# Reshaping a minibinder against a plant peptidylprolyl isomerase

An isoleucine, flanked by a tyrosine and a phenylalanine on a β-strand, marks the binding site on this green-plant peptidylprolyl isomerase. Neighboring strands and loops add a mixture of aromatic, polar and charged side chains. Nothing here has been made or assayed, so every structure and every effect on binding is a prediction.

Target sequence: MIGLLFGVSSAVTGAFEAEGAGLPPEEKPRLCDNSCEKELLKVPMVTTESGLQYKDIKVGQGPSPPVGFQVAANYVAMVPSGQIFDSSLEKGQVYIFRVGSGQVIKGLDEGILSMKVGGKRRLYIPGSLAFPKGLNSAPGRPRVAPSSPVVFDVSLEYVPGLDIEEE

Starting binder, 81 residues: QTLEEIFEELFEEFLEDFFENADDLSEEAQLRAFFRLNDLIWEMFALYDGGDPDDTYEVNEILARLLRRFKREFRRRRRRR

The predicted pose of the binder on its target:
């Protein structure tokens, strides 16, 4: 029973620590829920010169992060079938990286440069801008074949040192 | 000697230094620490045997784990008030 008192410790705070964390993978929070999916049908696709495609779910405010700035972002990464292979929401930890520095896949590096803080975007990343060596499967994670396309939902949460209006 | 062992050692030093010198345990302080730790790990990766730039997924996996551990420690220290 007790080992019992797991429910007790998980219910303690008003600032509920488990927004997304601790949920089963199938029910964990998504950046794009069913309502968002319906709205995305109406959003025009943007295709950049690199072949990266995206749809803005929400446009943020202020300037976009300059190349080399650190950002904090949430993401949900999926294979084209919609199966999640990586998620900051599942990990309970935002993704922190320097934009344009090769610390993330090329499609994400490019896709975040035109976002604004508070923005949310679905990136349709062609295989050439994704994982050239692929990703091996792991418990709870499907394999991502070398250079296969992927989809990233990304929410740009914070850019330190950028003079912007935040919520 | 492994990449993970190197990062764990750096993390332990960072953790000790941060909490020894912390003025406050605000969410802003936590975010600043996250950004600082992230930079330190990537700087160390750049020095690690010329680190393969195509292995950035592994670096980010380790970082996610270390940031989660830092978040747990931060929460624990805040509750001790």
């Amino acid at each position: 029973m007790i080992g019992l008192l797991f429910g007790v410790s998980s219910a303690v705070t008003g600032a509920f620590e488990a927004e997304g964390a601790g949920l089963p993978p199938e029910e964990k929070p998504r950046l794009c829920d069913n309502s968002c999916e319906k709205e995305l049908l109406k959003v025009p696709m943007v295709t950049t010169e690199s072949g990266l495609q995206y749809k803005d779910i929400k446009v943020g405010q202020g300037p976009s992060p300059p190349v080399g700035f650190q950002v904090a972002a949430n993401y949900v990464a999926m294979v084209p079938s919609g199966q999640i292979f990586d998620s900051s929401l599942e990990k309970g930890q935002v993704y922190i990286f320097r934009v344009g520095s090769g610390q993330v896949i090329k499609g994400l590096d490019e896709g975040i440069l035109s976002m604004k803080v508070g923005g949310k975007r679905r990136l349709y990343i062609p295989g050439s801008l994704a994982f050239p060596k692929g990703l091996n499967s792991a418990p709870g994670r499907p394999r991502v074949a070398p250079s296969s396309p992927v989809v990233f939902d990304v929410s740009l949460e914070y850019v330190p040192g950028l003079d912007i209006e935040e919520e | 000697q492994t990449l993970e062992e190197i990062f764990e050692e750096l993390f332990e030093e960072f953790l000790e230094d941060f909490f020894e010198n912390a003025d406050d345990l605000s969410e802003e302080a936590q975010l600043r620490a996250f950004f600082r730790l992230n930079d330190l790990i990537w700087e160390m990766f750049a020095l690690y045997d010329g680190g393969d730039p195509d292995d950035t997924y592994e670096v980010n996996e380790i970082l996610a784990r270390l940031l989660r551990r830092f978040k747990r420690e931060f929460r624990r220290r805040r509750r001790r008030r």

The binder faces the target with its second and third helices. Each candidate adds mutations to the running best, initially this starting design, and is compared with it.

## Candidate 1

With Asn38 to Glu, Asp39 to Ala and Asp52 to His, computed binding goes down sharply. In the starting binder, Asn38 hydrogen-bonds to the backbone of target Ile96, Asp39 engages target Gln70 and Arg98, and Asp52 pairs with target Lys133. Both salt-bridging carboxylates are now gone, a plausible cost, but the variant cannot be placed reliably on the target.

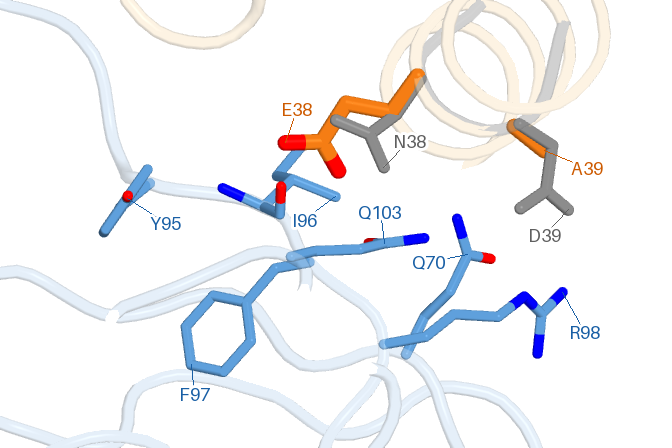
Asn38 to Glu and Asp39 to Ala, overlaid on the earlier pose near target Gln70, Ile96 and Arg98, with old side chains gray, new ones orange and target residues blue. These views use one predicted model apiece and draw its polar contacts as dashes; the text counts only contacts that most of the models share.

## Candidate 2

Leu15 to Ala, Phe34 to Lys and Asn60 to Ser together underperform badly in silico, leaving no trustworthy pose. Binder Asn60 hydrogen-bonds to target Tyr95 and the Gln103 backbone, which serine may be too short to reach. Leu15 and Phe34 have little or no target contact, though losing these hydrophobic residues could loosen the binder's fold.

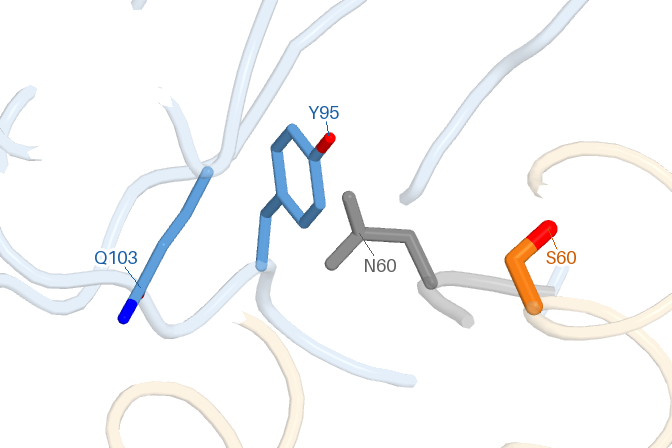
Asn60 to Ser, overlaid on the earlier pose beside target Tyr95 and Gln103.

## Candidate 3

Asp54 to Tyr with Leu67 to Ser is superior by the score and becomes the running best. On helix 3, Ser67 rests against target Gln93 as leucine did, while Tyr54 gives up the contact with target Lys133. Binder Asn38 also loses its hydrogen bond to Ile96. Serine may suit a polar neighbor better, but the contacts do not explain the gain.

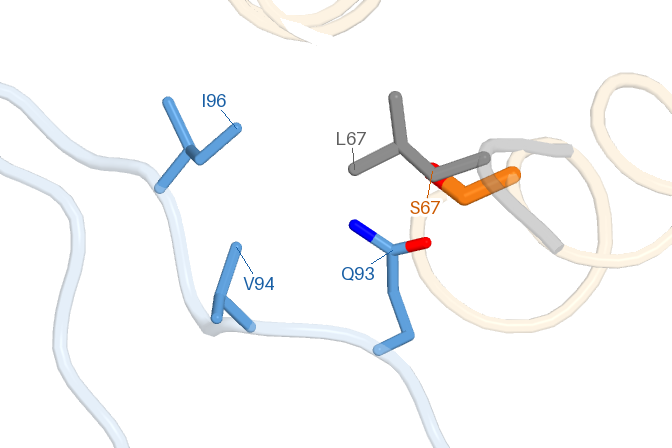
Leu67 to Ser, with target Gln93, Val94 and Ile96.

## Candidate 4

Phe35 to Tyr plus Glu61 to Leu is predicted to be severely damaging. Binder Phe35 nestles among target Gln70, Val71, Ala72, Ile96, Tyr158 and Pro160, a largely nonpolar patch that may not accommodate a hydroxyl. Leu61, for its part, cannot keep the glutamate's salt bridge to target Lys91. No dependable pose emerges, and either mutation could be responsible.

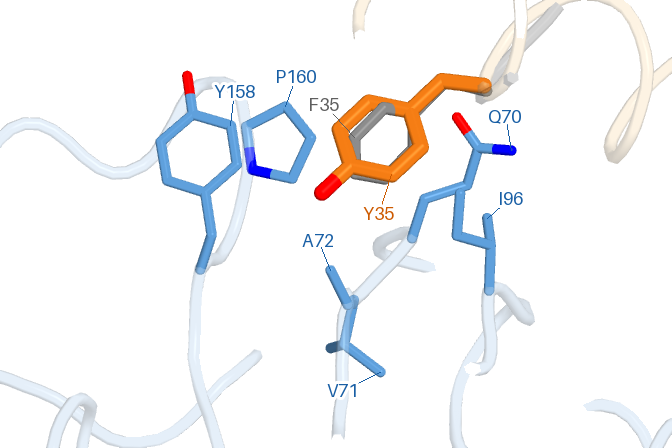
Phe35 to Tyr, overlaid on the earlier pose among target Ala72, Ile96, Tyr158 and Pro160.

## Candidate 5

Phe34 to Trp, Phe35 to Leu and Tyr57 to Gln yield a candidate far inferior by the score. The binder shifts, and Trp34 only grazes the target. Leu35 no longer reaches target Val71, Ala72 or Tyr158, while Gln57 loses the ring's contacts with target Phe131 and Leu135. Weaker nonpolar packing on both helices probably contributes.

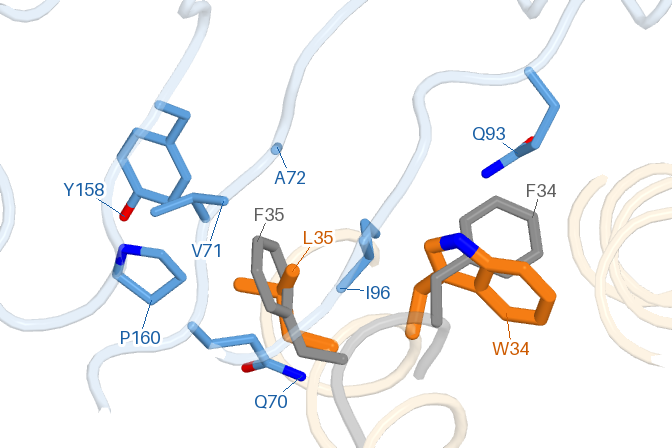
Phe35 to Leu and Phe34 to Trp, with target Ala72, Gln93, Ile96 and Tyr158.

## Candidate 6

Ala64 to Gln, on its own, makes computed binding go up, and it joins the running best. Alanine simply sits against target Lys91. Glutamine extends from helix 3 to hydrogen-bond with target Tyr75, Lys91 and the Gln93 backbone, and lies against Gln93 and Tyr95. Its amide both donates and accepts hydrogen bonds, which likely suits this polar recess. As the pose adjusts, binder Arg68 gains a bond to the Lys91 backbone and Asn60 loses its bond to Tyr95.

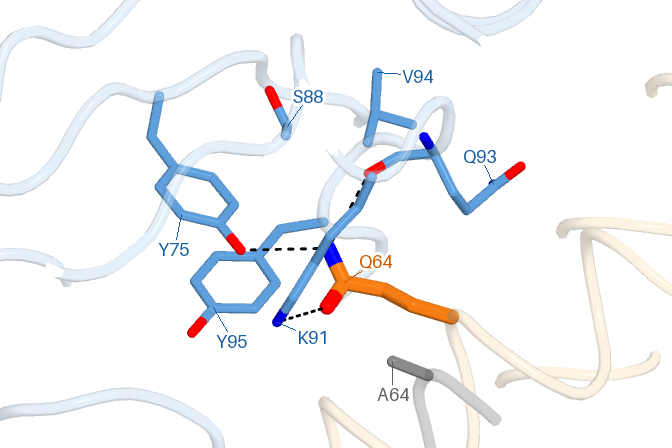
Ala64 to Gln, with target Tyr75, Lys91, Gln93 and Tyr95.

## Candidate 7

Asn38 to Thr underperforms in silico. Both side chains touch target Ile96, but farther away binder Arg68 loses its bond to the Lys91 backbone. Threonine's β-branch may sit poorly in helix 2, although the local contacts reveal no cause.

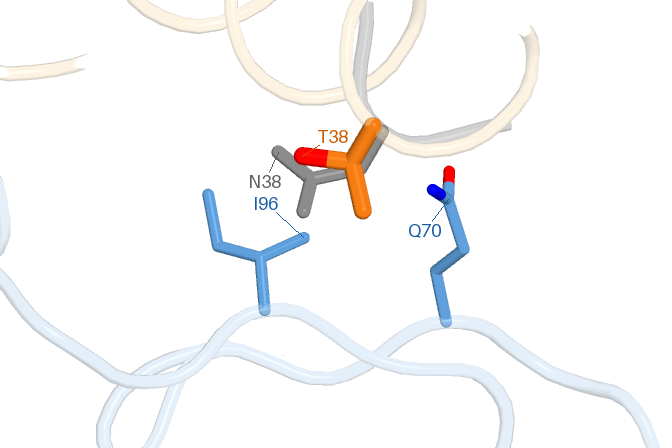
Asn38 to Thr, with target Gln70 and Ile96.

## Candidate 8

Combining Phe34 to Leu, Phe35 to Ser and Arg68 to Leu makes computed binding go down. Ser35 adds a hydrogen bond to target Gln70 but vacates the nonpolar patch, probably a poor exchange. Leu68 leans on target Gln93 and cannot make arginine's bond to the Lys91 backbone. Position 34 stays peripheral.

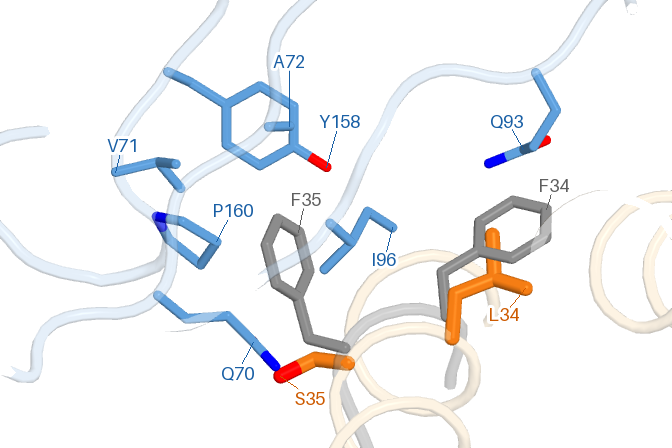
Phe35 to Ser and Phe34 to Leu, with target Gln70, Ile96, Tyr158 and Pro160.

## Candidate 9

Thr56 to Asn, Asn60 to Glu and Gln64 to Asp are, as a set, predicted to be highly damaging. Binder positions 56 and 60 lose target Gln103, and the Gln64 network disappears. The binder moves toward the target's N-terminal residues, with Glu60 meeting Met1 and Ile2 and forming a salt bridge to Arg141. Carboxylates cannot donate hydrogen bonds to backbone carbonyls as amides can, which may explain the displacement.

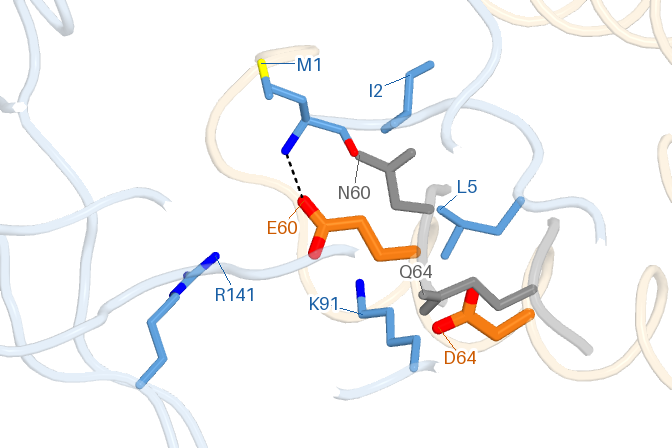
Gln64 to Asp and Asn60 to Glu, with the old binder overlaid on the new pose near target Met1, Ile2, Leu5, Lys91 and Arg141.

## Candidate 10

The trio Glu27 to Asp, Phe35 to Tyr and Arg68 to Asn is markedly inferior by the score. Tyr35 stays in the patch but loses target Ala72, and the shorter Asn68 no longer bonds to the Lys91 backbone. In the shifted pose, binder Gln64 also releases target Tyr75 and Lys91, so the loss may be spread across the interface. Position 27 hardly participates before or after.

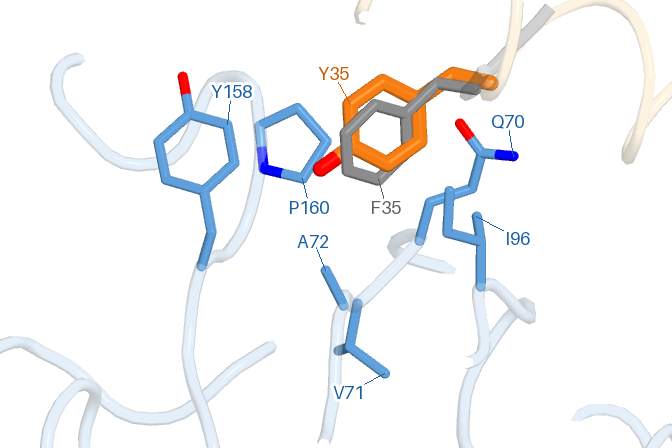
Phe35 to Tyr, with target Gln70, Ala72, Ile96 and Tyr158.

## Candidate 11

Asp39 to Pro alone sends computed binding steeply down. Proline still touches target Gln70 but loses both the hydrogen bond to it and the salt bridge to Arg98. Binder Arg68 and Lys71 also lose hydrogen bonds, although Asn38 regains its bond to Ile96. Because proline tends to disrupt helices, the cost may reflect backbone strain as well as lost charge.

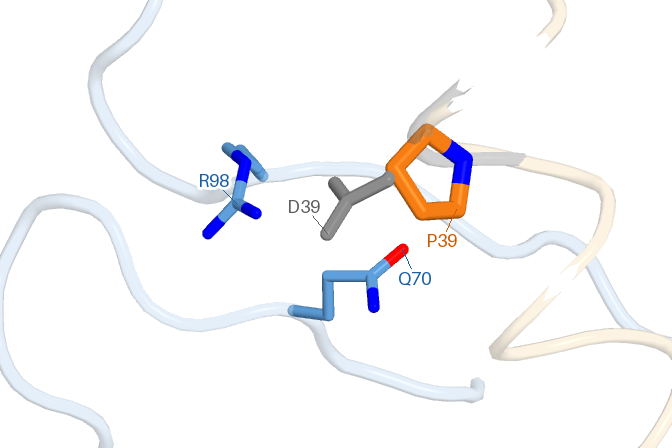
Asp39 to Pro, with target Gln70 and Arg98.

## Candidate 12

Glu27 to Leu paired with Lys71 to Asn underperforms in silico. Binder Lys71 hydrogen-bonds to target Gln93 and the Gly92 backbone, whereas asparagine only brushes Gln93, presumably for lack of reach. Leu27 makes no lasting contact, and binder Leu31 slips off target Tyr158.

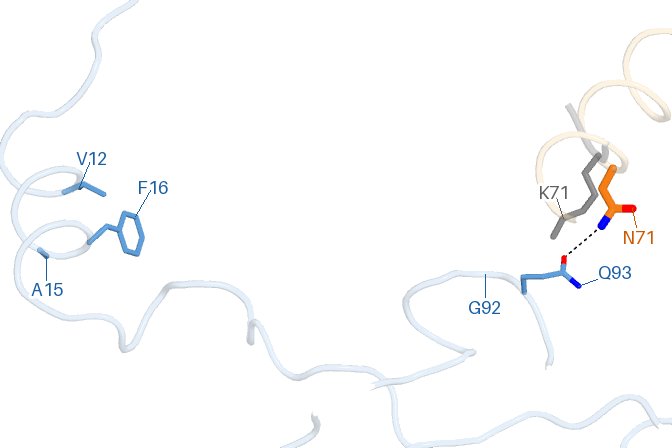
Lys71 to Asn, with target Gly92 and Gln93.

## Candidate 13

Under Phe35 to Asn and Asp39 to Glu, computed binding falls a long way, and the binder's placement becomes uncertain. A small polar amide replaces the ring that covered target Ala72, Ile96 and Pro160. Glutamate keeps the negative charge, but its extra length may misalign it with Gln70 and Arg98.

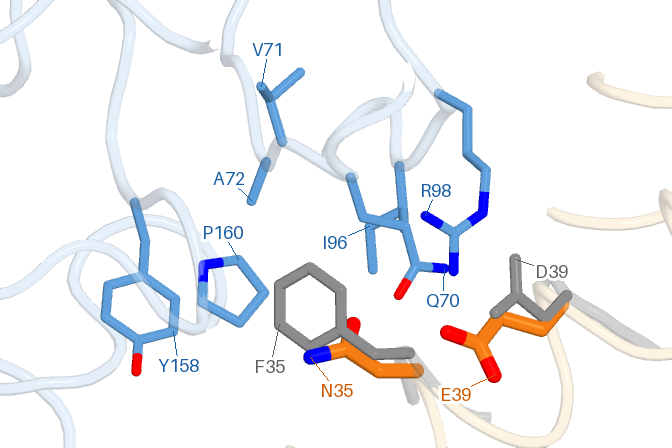
Phe35 to Asn and Asp39 to Glu, overlaid on the earlier pose near target Gln70, Ile96 and Arg98.

## Candidate 14

Gln30 to Ala, Leu31 to Gln and Tyr57 to Phe are predicted to be tolerated, with about the same result as the running best, which stays in place. Phe57 loses the hydrogen bond to target Asp86 but stays against Asp86, Phe131 and Leu135, suggesting that the ring matters more than the hydroxyl. Gln31 leaves target Tyr158 for Leu5, and Ala30 meets target Phe6. These new N-terminal contacts could mask a loss.

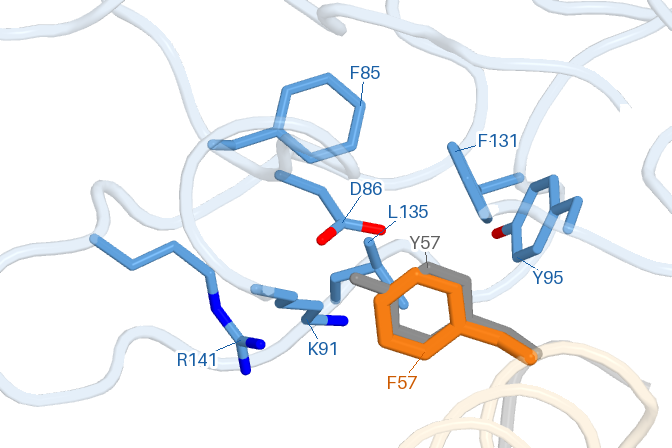
Tyr57 to Phe, with target Asp86, Phe131 and Leu135.

## Candidate 15

With Leu31 to Met, Asn38 to Ser and Tyr54 to Asp, the candidate outperforms the running best in silico and replaces it. Met31 keeps the contact with target Tyr158. Ser38 restores the hydrogen bond to the Ile96 backbone, perhaps because a small, unbranched side chain fits close to the strand. Asp54, the starting residue, returns to target Lys133, and binder Arg68 settles against Lys91 and Gln93. No single mutation can claim the gain.

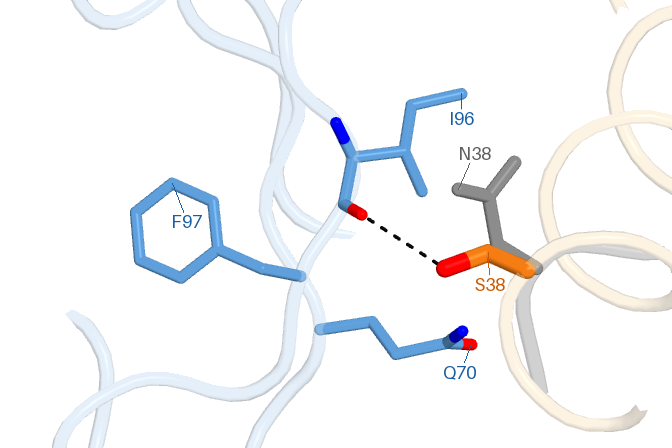
Asn38 to Ser, with target Gln70, Ile96 and Phe97.

## Candidate 16

Phe34 to Met with Trp42 to Met is predicted to be strongly damaging. The methionines retain the contacts with target Ile96 and Gln103, respectively. Binder Asn60 even gains hydrogen bonds, while Gln64 no longer lies against target Gln93. These changes hardly account for so large a drop, though the broad, rigid rings may support helix 2 better than flexible chains do.

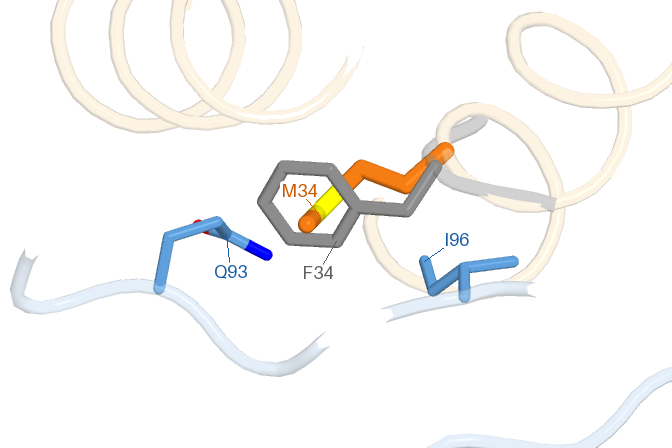
Phe34 to Met, with target Gln93 and Ile96.

## The final design

Candidate 15 is the overall best, far superior to the start by the score, with a confidently predicted interface. It carries Leu31 to Met, Asn38 to Ser, Ala64 to Gln and Leu67 to Ser.

Final sequence: QTLEEIFEELFEEFLEDFFENADDLSEEAQMRAFFRLSDLIWEMFALYDGGDPDDTYEVNEILQRLSRRFKREFRRRRRRR

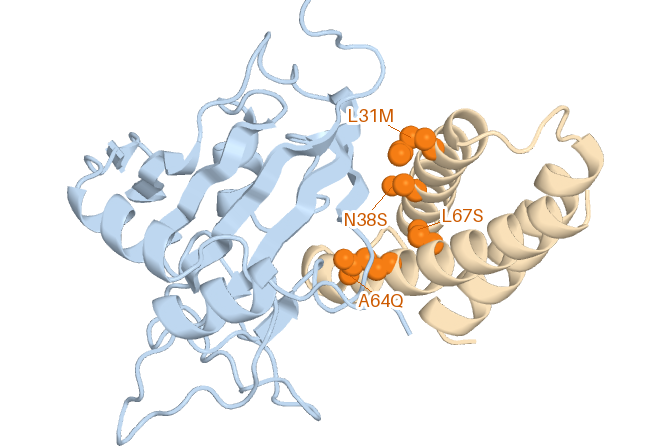
The final complex, with the target pale blue, the binder pale orange and side chains that differ from the start as orange spheres.

## What this target wants from a binder

On helix 2, the predictions favor phenylalanine at 35, covering the target patch around Ala72, Ile96, Tyr158 and Pro160. Every replacement there accompanies a loss, though always alongside other mutations. They also favor aspartate at 39 facing target Gln70 and Arg98, a small hydrogen-bonding residue at 38 beside the Ile96 backbone and, more tentatively, aromatic rings at 34 and 42.

On helix 3, the clearest preference is glutamine at 64, linking target Tyr75, Lys91 and Gln93. The modelled interface also relies on an aromatic ring at 57 against target Phe131 and Leu135, asparagine at 60 by Tyr95 and Gln103, and long basic side chains at 68 and 71 reaching the Lys91–Gln93 loop.

The predictions argue against proline at 39 and threonine at 38 and, less directly, against paired acids at 60 and 64 or shorter side chains at 68 and 71.